# Fitting a nanobody to a gastropod PDZ domain

A surface that mixes nonpolar side chains with exposed backbone and scattered charges poses a chemical problem: a binder must cover the oily parts while compensating the polar groups for the water they lose. The target here, from a gastropod PDZ domain-containing protein, presented such a surface to a nanobody. All structures and binding effects below were computed, and none was measured.

Target: MADDIVSVTMRRKNTATPWGFNMQGGIDLGCCVYIQKVNPRGIAYKSGVRPGDAILQIGNTPAQYLSHQSAKMEIIRSGNDLDLIVQR

Starting nanobody: QVQLVESGGGLVRTGGSLRLSCAASGSDSSIVFVKWYRQAPGLQREWIATIWSDTLKLYASSVEGRFTGSRENEETVYLYLNNLEPEDTAVYYCEVFIRSTEENYWGQGTQVTVSS

Predicted structure:
């Protein structure tokens, strides 16, 4: 029941290296964007991302009311330096 | 092995209230969030609310201000329907995301009927 706000910092050397998470949702789908699945061997998991994390911020952009596509574009725009604030 | 049940529907007059329940059972069935939908006869299913926690909730404009979601515990979420109108008559469904399975589940629905 208690909300848990978590900051995650992710870095990679090459945009070809996947972050290792699936994102779902978006305000257009009746949900804030969230983390559905996380590869346990990938960067996102090692950086602290977990399934069920609601994405509140991508980089410097508030994400709570982004559409699915807009959130995807913000993640792509982050390149090799992806910072998330999530609610767990 | 996860089972999801909606309940709390019924017949009420215009202006009345109901409390719907979305409950998961089975081992390790903690709900991450609940999405509520409704489907009136002859219409497409409509999203109406998403409840993560007491501080993270979303509502469709058609119900905002009248419907309120509340998490009871890890396995149960309520949707309070207030100031009901005949247009709210529908079968109400919940869809849940379960942390342990990382999958979504639907219930069978609960009927809400609002008479004038």
């Amino acid at each position: 029941m208690a909300d848990d706000i978590v900051s995650v910092t992710m870095r990679r050397k090459n945009t070809a290296t996947p972050w290792g998470f699936n994102m779902q949702g978006g305000i257009d789908l009746g949900c804030c964007v969230y983390i559905q699945k996380v590869n346990p061997r990938g960067i996102a998991y090692k950086s602290g991302v977990r399934p069920g994390d609601a994405i509140l911020q991508i980089g410097n952009t508030p994400a709570q009311y982004l559409s699915h596509q807009s959130a995807k574009m913000e993640i792509i725009r982050s390149g090799n330096d992806l910072d998330l604030i999530v609610q767990r | 092995q996860v089972q999801l049940v909606e309940s709390g529907g019924g017949l009420v007059r215009t202006g009345g209230s109901l409390r719907l329940s979305c409950a998961a059972s089975g081992s390790d069935s903690s709900i991450v969030f609940v999405k509520w939908y409704r489907q009136a006869p002859g219409l497409q299913r409509e999203w109406i609310a998403t409840i993560w926690s007491d501080t993270l909730k979303l509502y469709a404009s058609s119900v905002e201000g009248r419907f309120t979601g509340s998490r009871e515990n890890e396995e149960t979420v309520y949707l309070y329907l207030n100031n009901l109108e005949p247009e709210d008559t529908a079968v109400y469904y919940c869809e849940v995301f379960i942390r342990s399975t990382e999958e979504n589940y639907w219930g069978q629905g609960t009927q809400v009927t609002v008479s004038s």

Numbering is sequential along each chain, and residues belong to the binder unless marked as the target's. Initially, CDR2 lay against the target loop around G30 to C32, while CDR3 met target Y34, Q36, K37 and P51. Each mutant was built from and compared with the parent, meaning the best design so far.

## V32A+W52M

Carrying V32A+W52M, the binder was predicted to bind better than the starting design, and it became the parent. In CDR2, methionine kept tryptophan's contacts with target C31, C32 and Y34 but not with target A54. In CDR1, alanine only grazed target G52, where valine had packed. Smaller side chains may have let the surfaces settle together, although neither replacement could be credited alone.

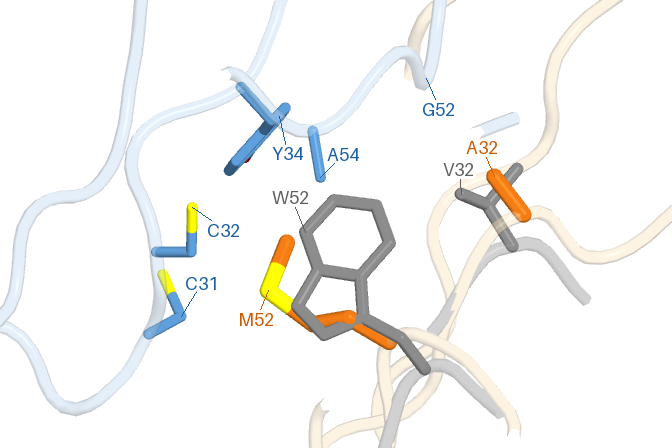
V32A+W52M near target C31, C32, Y34 and G52, with old side chains gray, new ones orange and target residues blue. Dashes in these pictures mark polar contacts in a single prediction; the text goes by what most predictions agree on, which may be fewer bonds.

## E102D

Introduced into the parent, E102D produced a predicted loss in binding. The CDR3 glutamate had rested against target K37 and P51 and hydrogen-bonded to the backbone of target V38. Aspartate retained only the contact with target P51. Because it has the same charge but is a methylene shorter, the loss probably reflected reach.

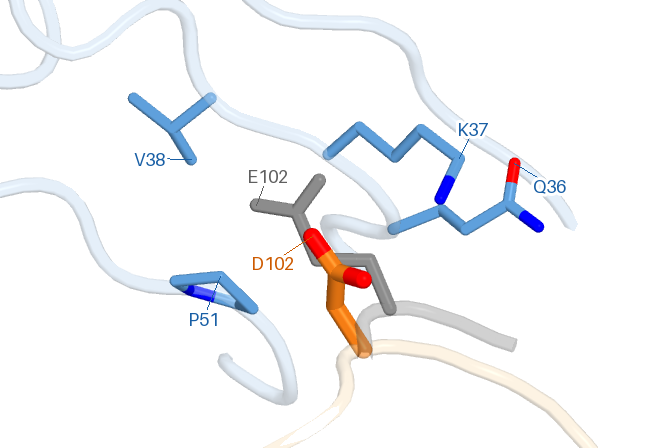
E102D beside target K37, V38 and P51.

## F97L+E102Y

The F97L+E102Y mutant was expected to leave the binder far less able to bind. In CDR3, leucine still met target Y34 but gave up the ring's contacts with target Q36, P51 and G52. Tyrosine at 102 bonded to the backbone of target P51, leaving target K37 and V38 behind. Either change could have loosened the loop's hold.

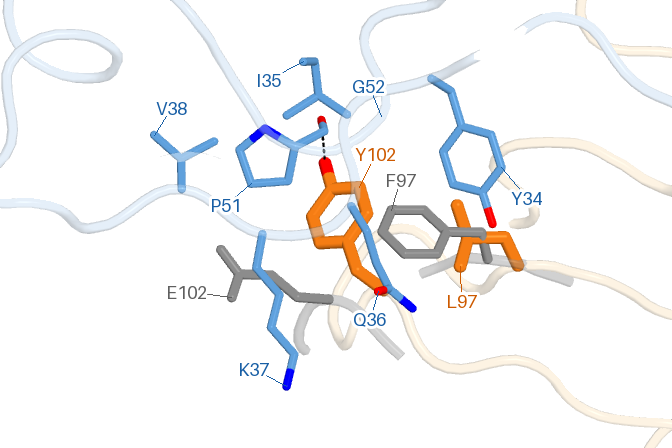
F97L+E102Y with target Y34, Q36, K37, V38, P51 and G52.

## L58I

In modelled binding, the L58I mutant was essentially unchanged, and the parent stayed. Both isomers packed against target I27 and C31, so moving the branch point of this CDR2 side chain apparently mattered little.

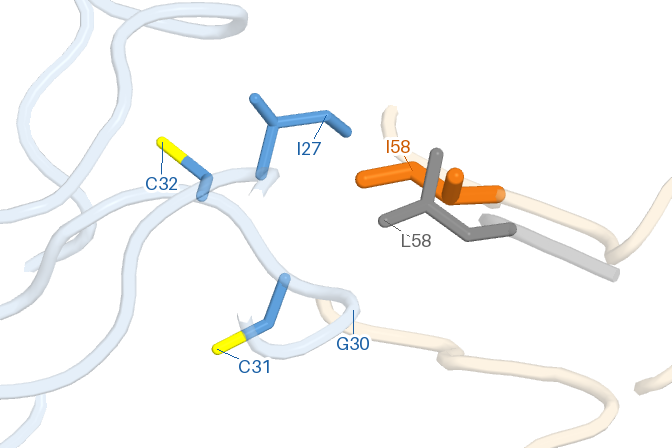
L58I beside target I27 and C31.

## A32S

There was reason to expect that A32S made binding neither stronger nor weaker, and alanine was retained. Serine, like alanine, only brushed target G52, and its hydroxyl found no steady partner on the target.

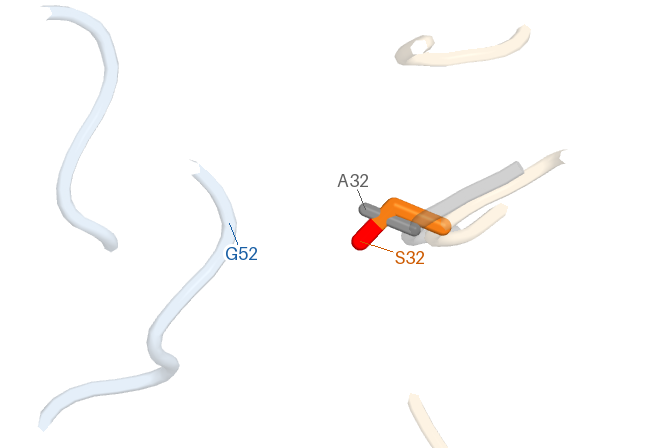
A32S near target G52.

## S30R

With S30R, the binder improved on the parent in predicted binding, and the replacement was kept. Neither serine nor arginine at this CDR1 position made lasting contact with the target. Elsewhere, R99 gained a hydrogen bond to the backbone of target G52. The effect may have been indirect, but the contacts did not show how it arose.

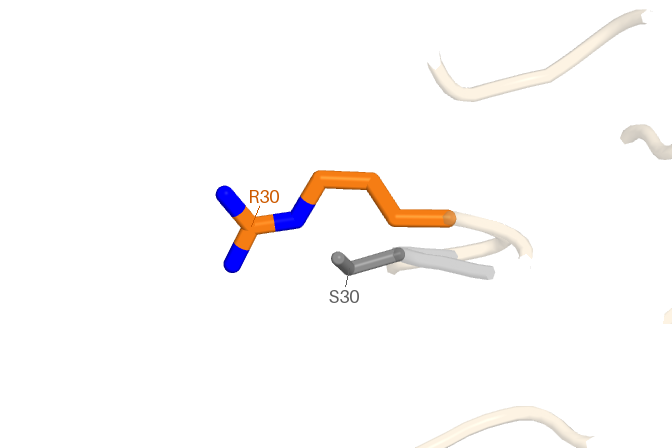
S30R, with no target residue close enough to be drawn.

## T50D+D54N

Placed in the parent, T50D+D54N produced a large loss in computed binding. In CDR2, aspartate at 50 traded threonine's hydrogen bond to the backbone of target G30 for one to that of target C32, while K35 lost its bond to the backbone of target L29. Asparagine at 54 removed a negative charge near target D3. The cost of desolvating a carboxylate at 50 plausibly outweighed that relief, though the replacements were not separated.

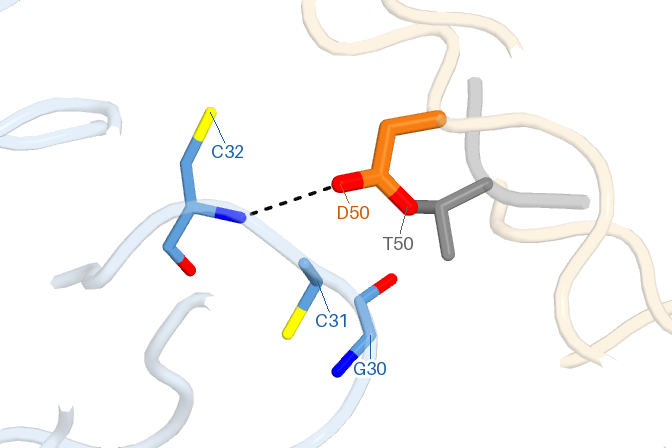
T50D beside target G30, C31 and C32.

## L58Y

The L58Y mutant was predicted to be better able to bind, and it became the parent. Leucine had touched target I27 and C31. Tyrosine kept these contacts, spread onto target G30, C32 and Y65, and hydrogen-bonded to the backbone of target Q64. A broad ring seemed to suit this largely nonpolar patch, even though framework W47 lost its bond to the backbone of target G30.

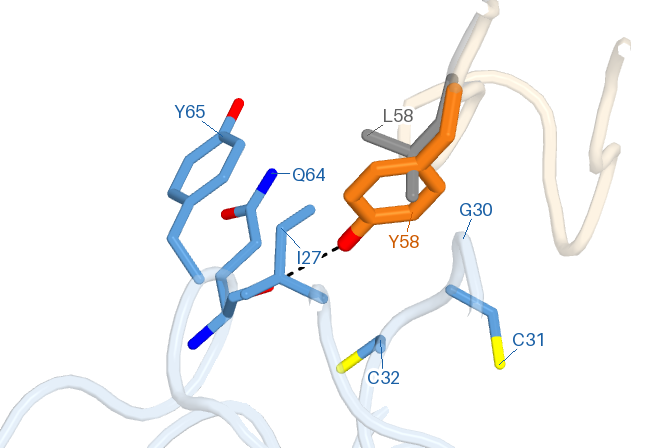
L58Y with target I27, G30, C31, C32, Q64 and Y65.

## D54L+Y58V

Binding-wise, the D54L+Y58V mutant was predicted to be severely impaired. Valine scarcely reached target I27 and lost the rest of tyrosine's contacts. Leucine at 54 removed the like charge near target D3 and bonded to that residue through its own backbone. Uncovering the patch beneath the ring was the likelier cause, although the pairing left this unproven.

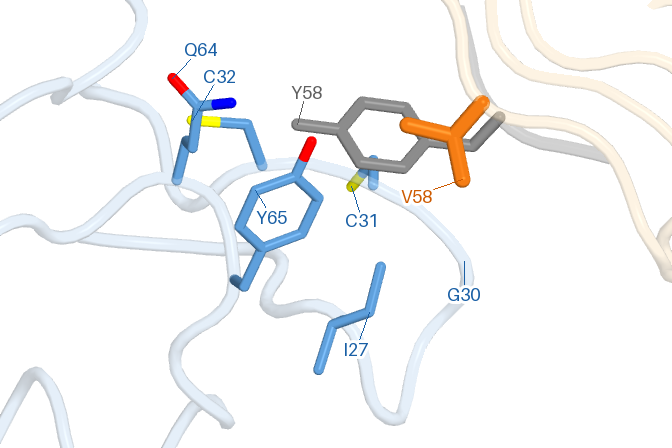
Y58V with target I27, C31, Q64 and Y65.

## N104L

There was reason to expect that N104L left binding about as strong as before, and it was not adopted. This CDR3 asparagine had only skimmed target Q24, Y34 and Q36, and leucine skimmed target Y34 alone. The position appeared peripheral in this parent, and contacts gained and lost elsewhere may have balanced.

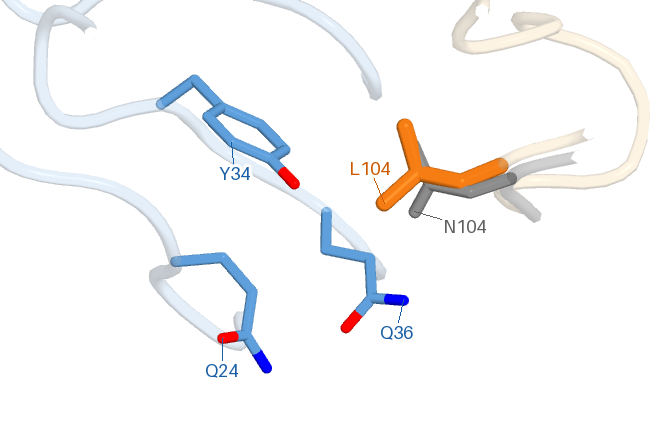
N104L near target Q24, Y34 and Q36.

## M52K+D54S

Carrying M52K+D54S, the binder was impaired in modelled binding relative to the parent. Lysine left methionine's place against target C31, C32 and Y34, instead lying along target A54 and Q87 and bonding to the backbone of target G52. Serine at 54 hardly met target D3, and E102 lost its hydrogen bonds to target K37 and V38. A charge at 52 may have suited the nonpolar patch poorly, but it was not tested alone.

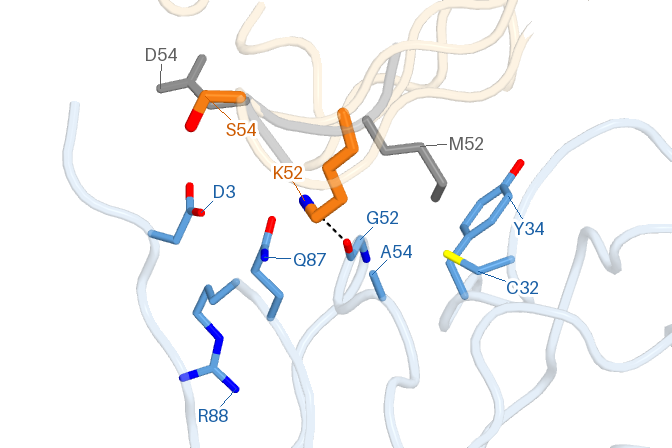
M52K+D54S with target D3, C32, Y34, G52, A54 and Q87.

## Y58F

Introduced into the parent, Y58F produced no appreciable change in predicted binding, so the parent stood. Phenylalanine preserved the packing against target I27, G30, C31, C32 and Y65 but could not bond to the backbone of target Q64. This suggested that tyrosine's benefit had come mainly from its ring.

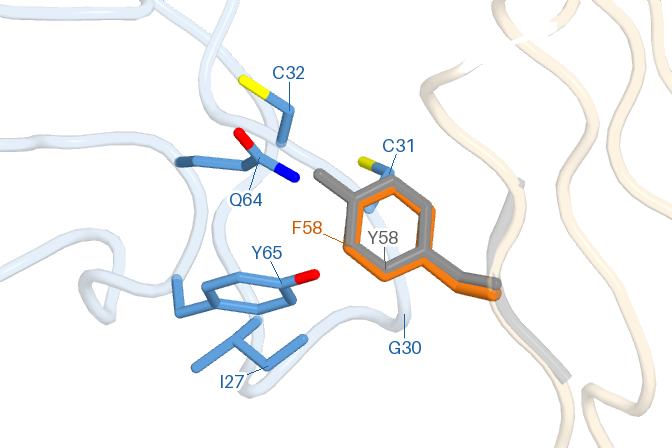
Y58F beside target I27, C31, Q64 and Y65.

## Y58F+F97Y

The Y58F+F97Y mutant was expected to bind better, and both replacements were carried forward. F58 again kept the ring's packing. Y97 retained phenylalanine's contacts with target Y34, Q36 and G52 and added hydrogen bonds to the backbone of target Q36 and G52. N104 also gained a bond to target Q36, while the E102 backbone lost its bonds to target Q36 and K37. Since Y58F alone had been neutral, the gain pointed to F97Y, whose hydroxyl probably satisfied exposed backbone groups.

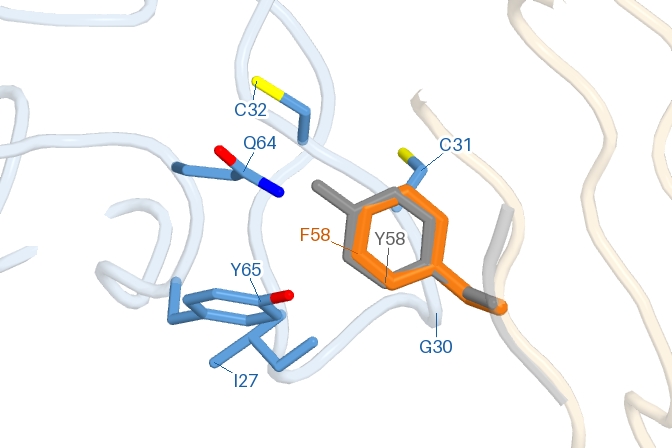
Y58F with target I27, G30, C31, C32 and Y65.

## L56G

There was reason to expect that L56G made binding weaker. This CDR2 leucine had nestled among target C32, L56, Q64 and Q87, whereas glycine made no stable contact. S53 and T55 also lost their hydrogen bonds to target Q87, suggesting that glycine both removed packing and loosened the loop.

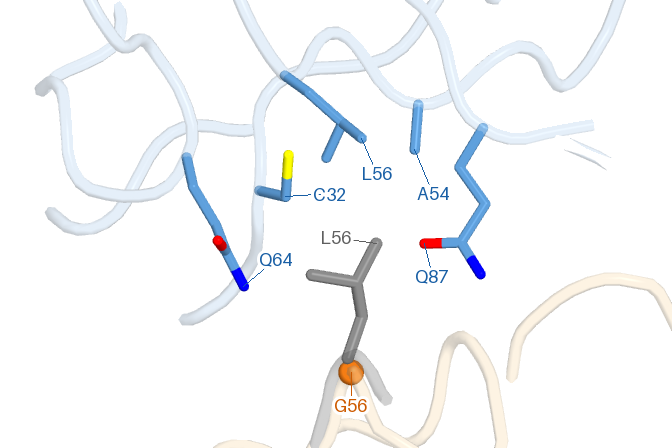
Binder L56G with target C32, L56, Q64 and Q87.

## T50N

Bearing T50N, the binder fell below the parent in predicted binding. Asparagine kept the hydrogen bond to the backbone of target G30 and the contact with target C31, and even added packing against target G30. The contacts therefore did not explain the loss, though threonine's compact, branched shape may have fitted better.

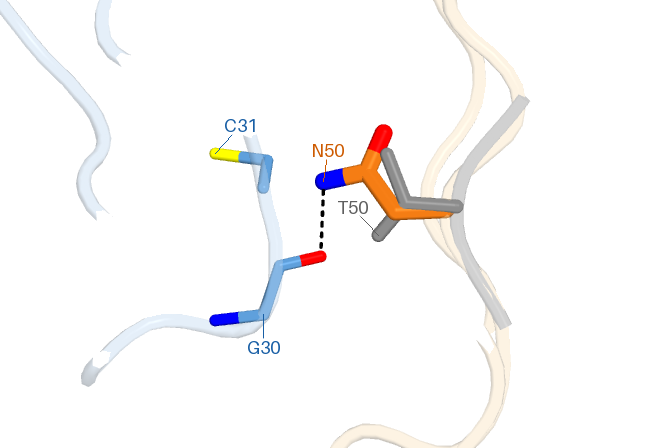
T50N beside target G30 and C31.

## N104G

Introduced into the parent, N104G produced a loss in computed binding. Asparagine now hydrogen-bonded to target Q36, and glycine offered nothing in its place. The earlier neutral result for leucine came from a parent lacking this bond, so the position may have gained importance alongside Y97. Glycine's flexibility could also have contributed.

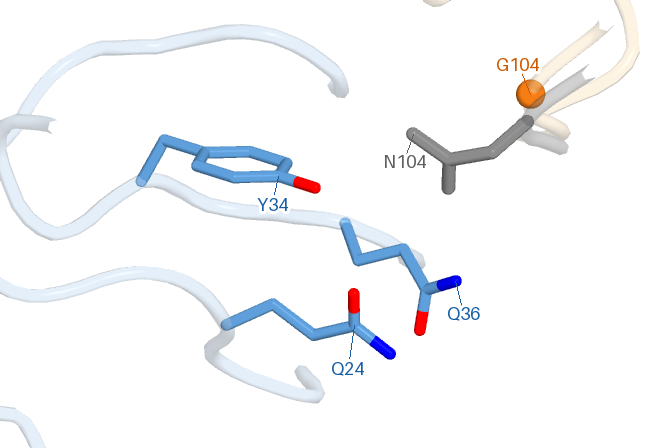
N104G near target Q24, Y34 and Q36.

## T55N+R99S

The T55N+R99S mutant was predicted to be much less able to bind. Asparagine at 55 lost threonine's hydrogen bond to target Q87 and only brushed target D3 and Q64. Serine at 99 still touched target P51 but lacked arginine's bond to that residue's backbone and its packing against target G52. CDR2 and CDR3 thus lost contacts together, and their shares of the cost could not be separated.

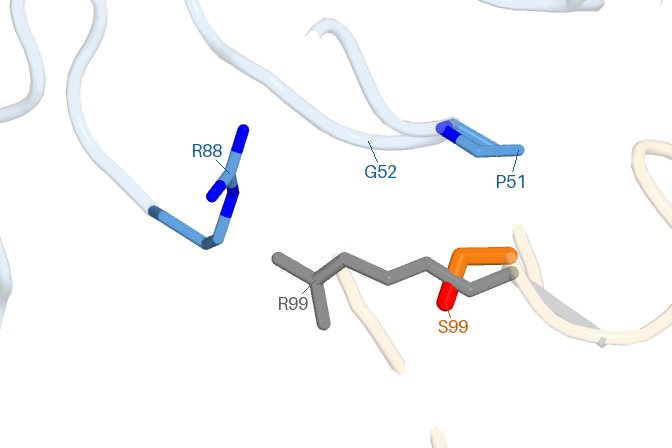
R99S beside target P51, G52 and R88.

## S53H+Y97R

In modelled binding, the S53H+Y97R mutant was greatly impaired. Histidine kept a hydrogen bond to target Q87, added one to target D3 and packed against both. Arginine kept the contact with target Y34 and the bond to the backbone of target Q36, but lost the packing on that glutamine and all contact with target G52. F33 also withdrew from target G52, and R99 from target P51. Losing the ring at 97 was the more plausible cause, although histidine's bulk could not be ruled out.

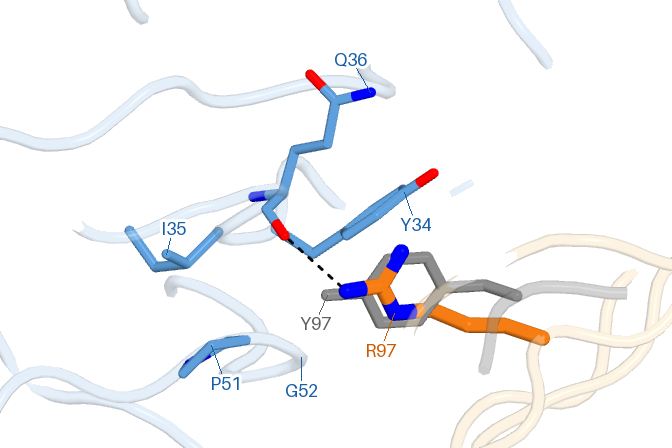
Y97R with target Y34, Q36, P51 and G52.

## S30R+V32A+W52M+L58F+F97Y

The best design overall carried these replacements relative to the start. It was predicted to bind far better than the starting nanobody, and its interface was modelled with confidence.

Final nanobody: QVQLVESGGGLVRTGGSLRLSCAASGSDSRIAFVKWYRQAPGLQREWIATIMSDTLKFYASSVEGRFTGSRENEETVYLYLNNLEPEDTAVYYCEVYIRSTEENYWGQGTQVTVSS

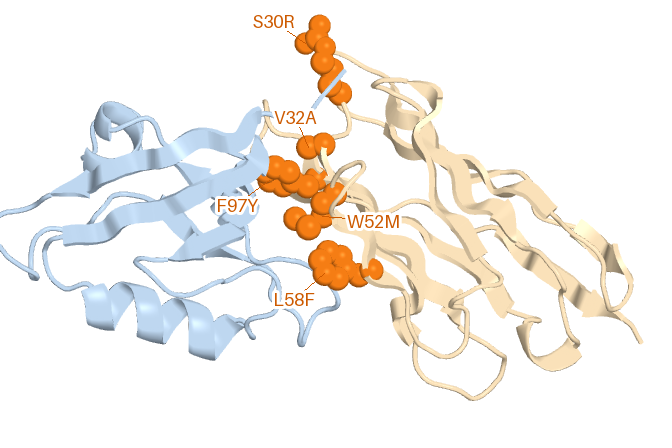
The whole final complex, with the target pale blue, the binder pale orange and the side chains that differ from the start as orange spheres.

## What this target wanted from a binder

The predictions favored aromatic rings at binder positions 58 and 97. At 58, either phenylalanine or tyrosine covered the patch formed by target I27, G30 to C32 and Y65. At 97, tyrosine was preferred, packing against target Y34 while bonding to the backbone of target Q36 and G52. The same hydroxyl thus appeared dispensable at one site and useful at the other.

Around these rings, the favored design placed nonpolar M52 and L56 against target C32, compact T50 against target G30 and C31, and small polar S53 and T55 beside target Q87. In CDR3, long side chains at R99 and E102 reached the target backbone, N104 bonded to target Q36, and the untested E103 formed a salt bridge with target K37.

The predictions disfavored shortening E102, putting asparagine at 50, and placing glycine at 56 or 104. Mutants that removed either ring, put a charge at 50 or 52, or replaced T55 and R99 also fared poorly, though that evidence came from paired replacements.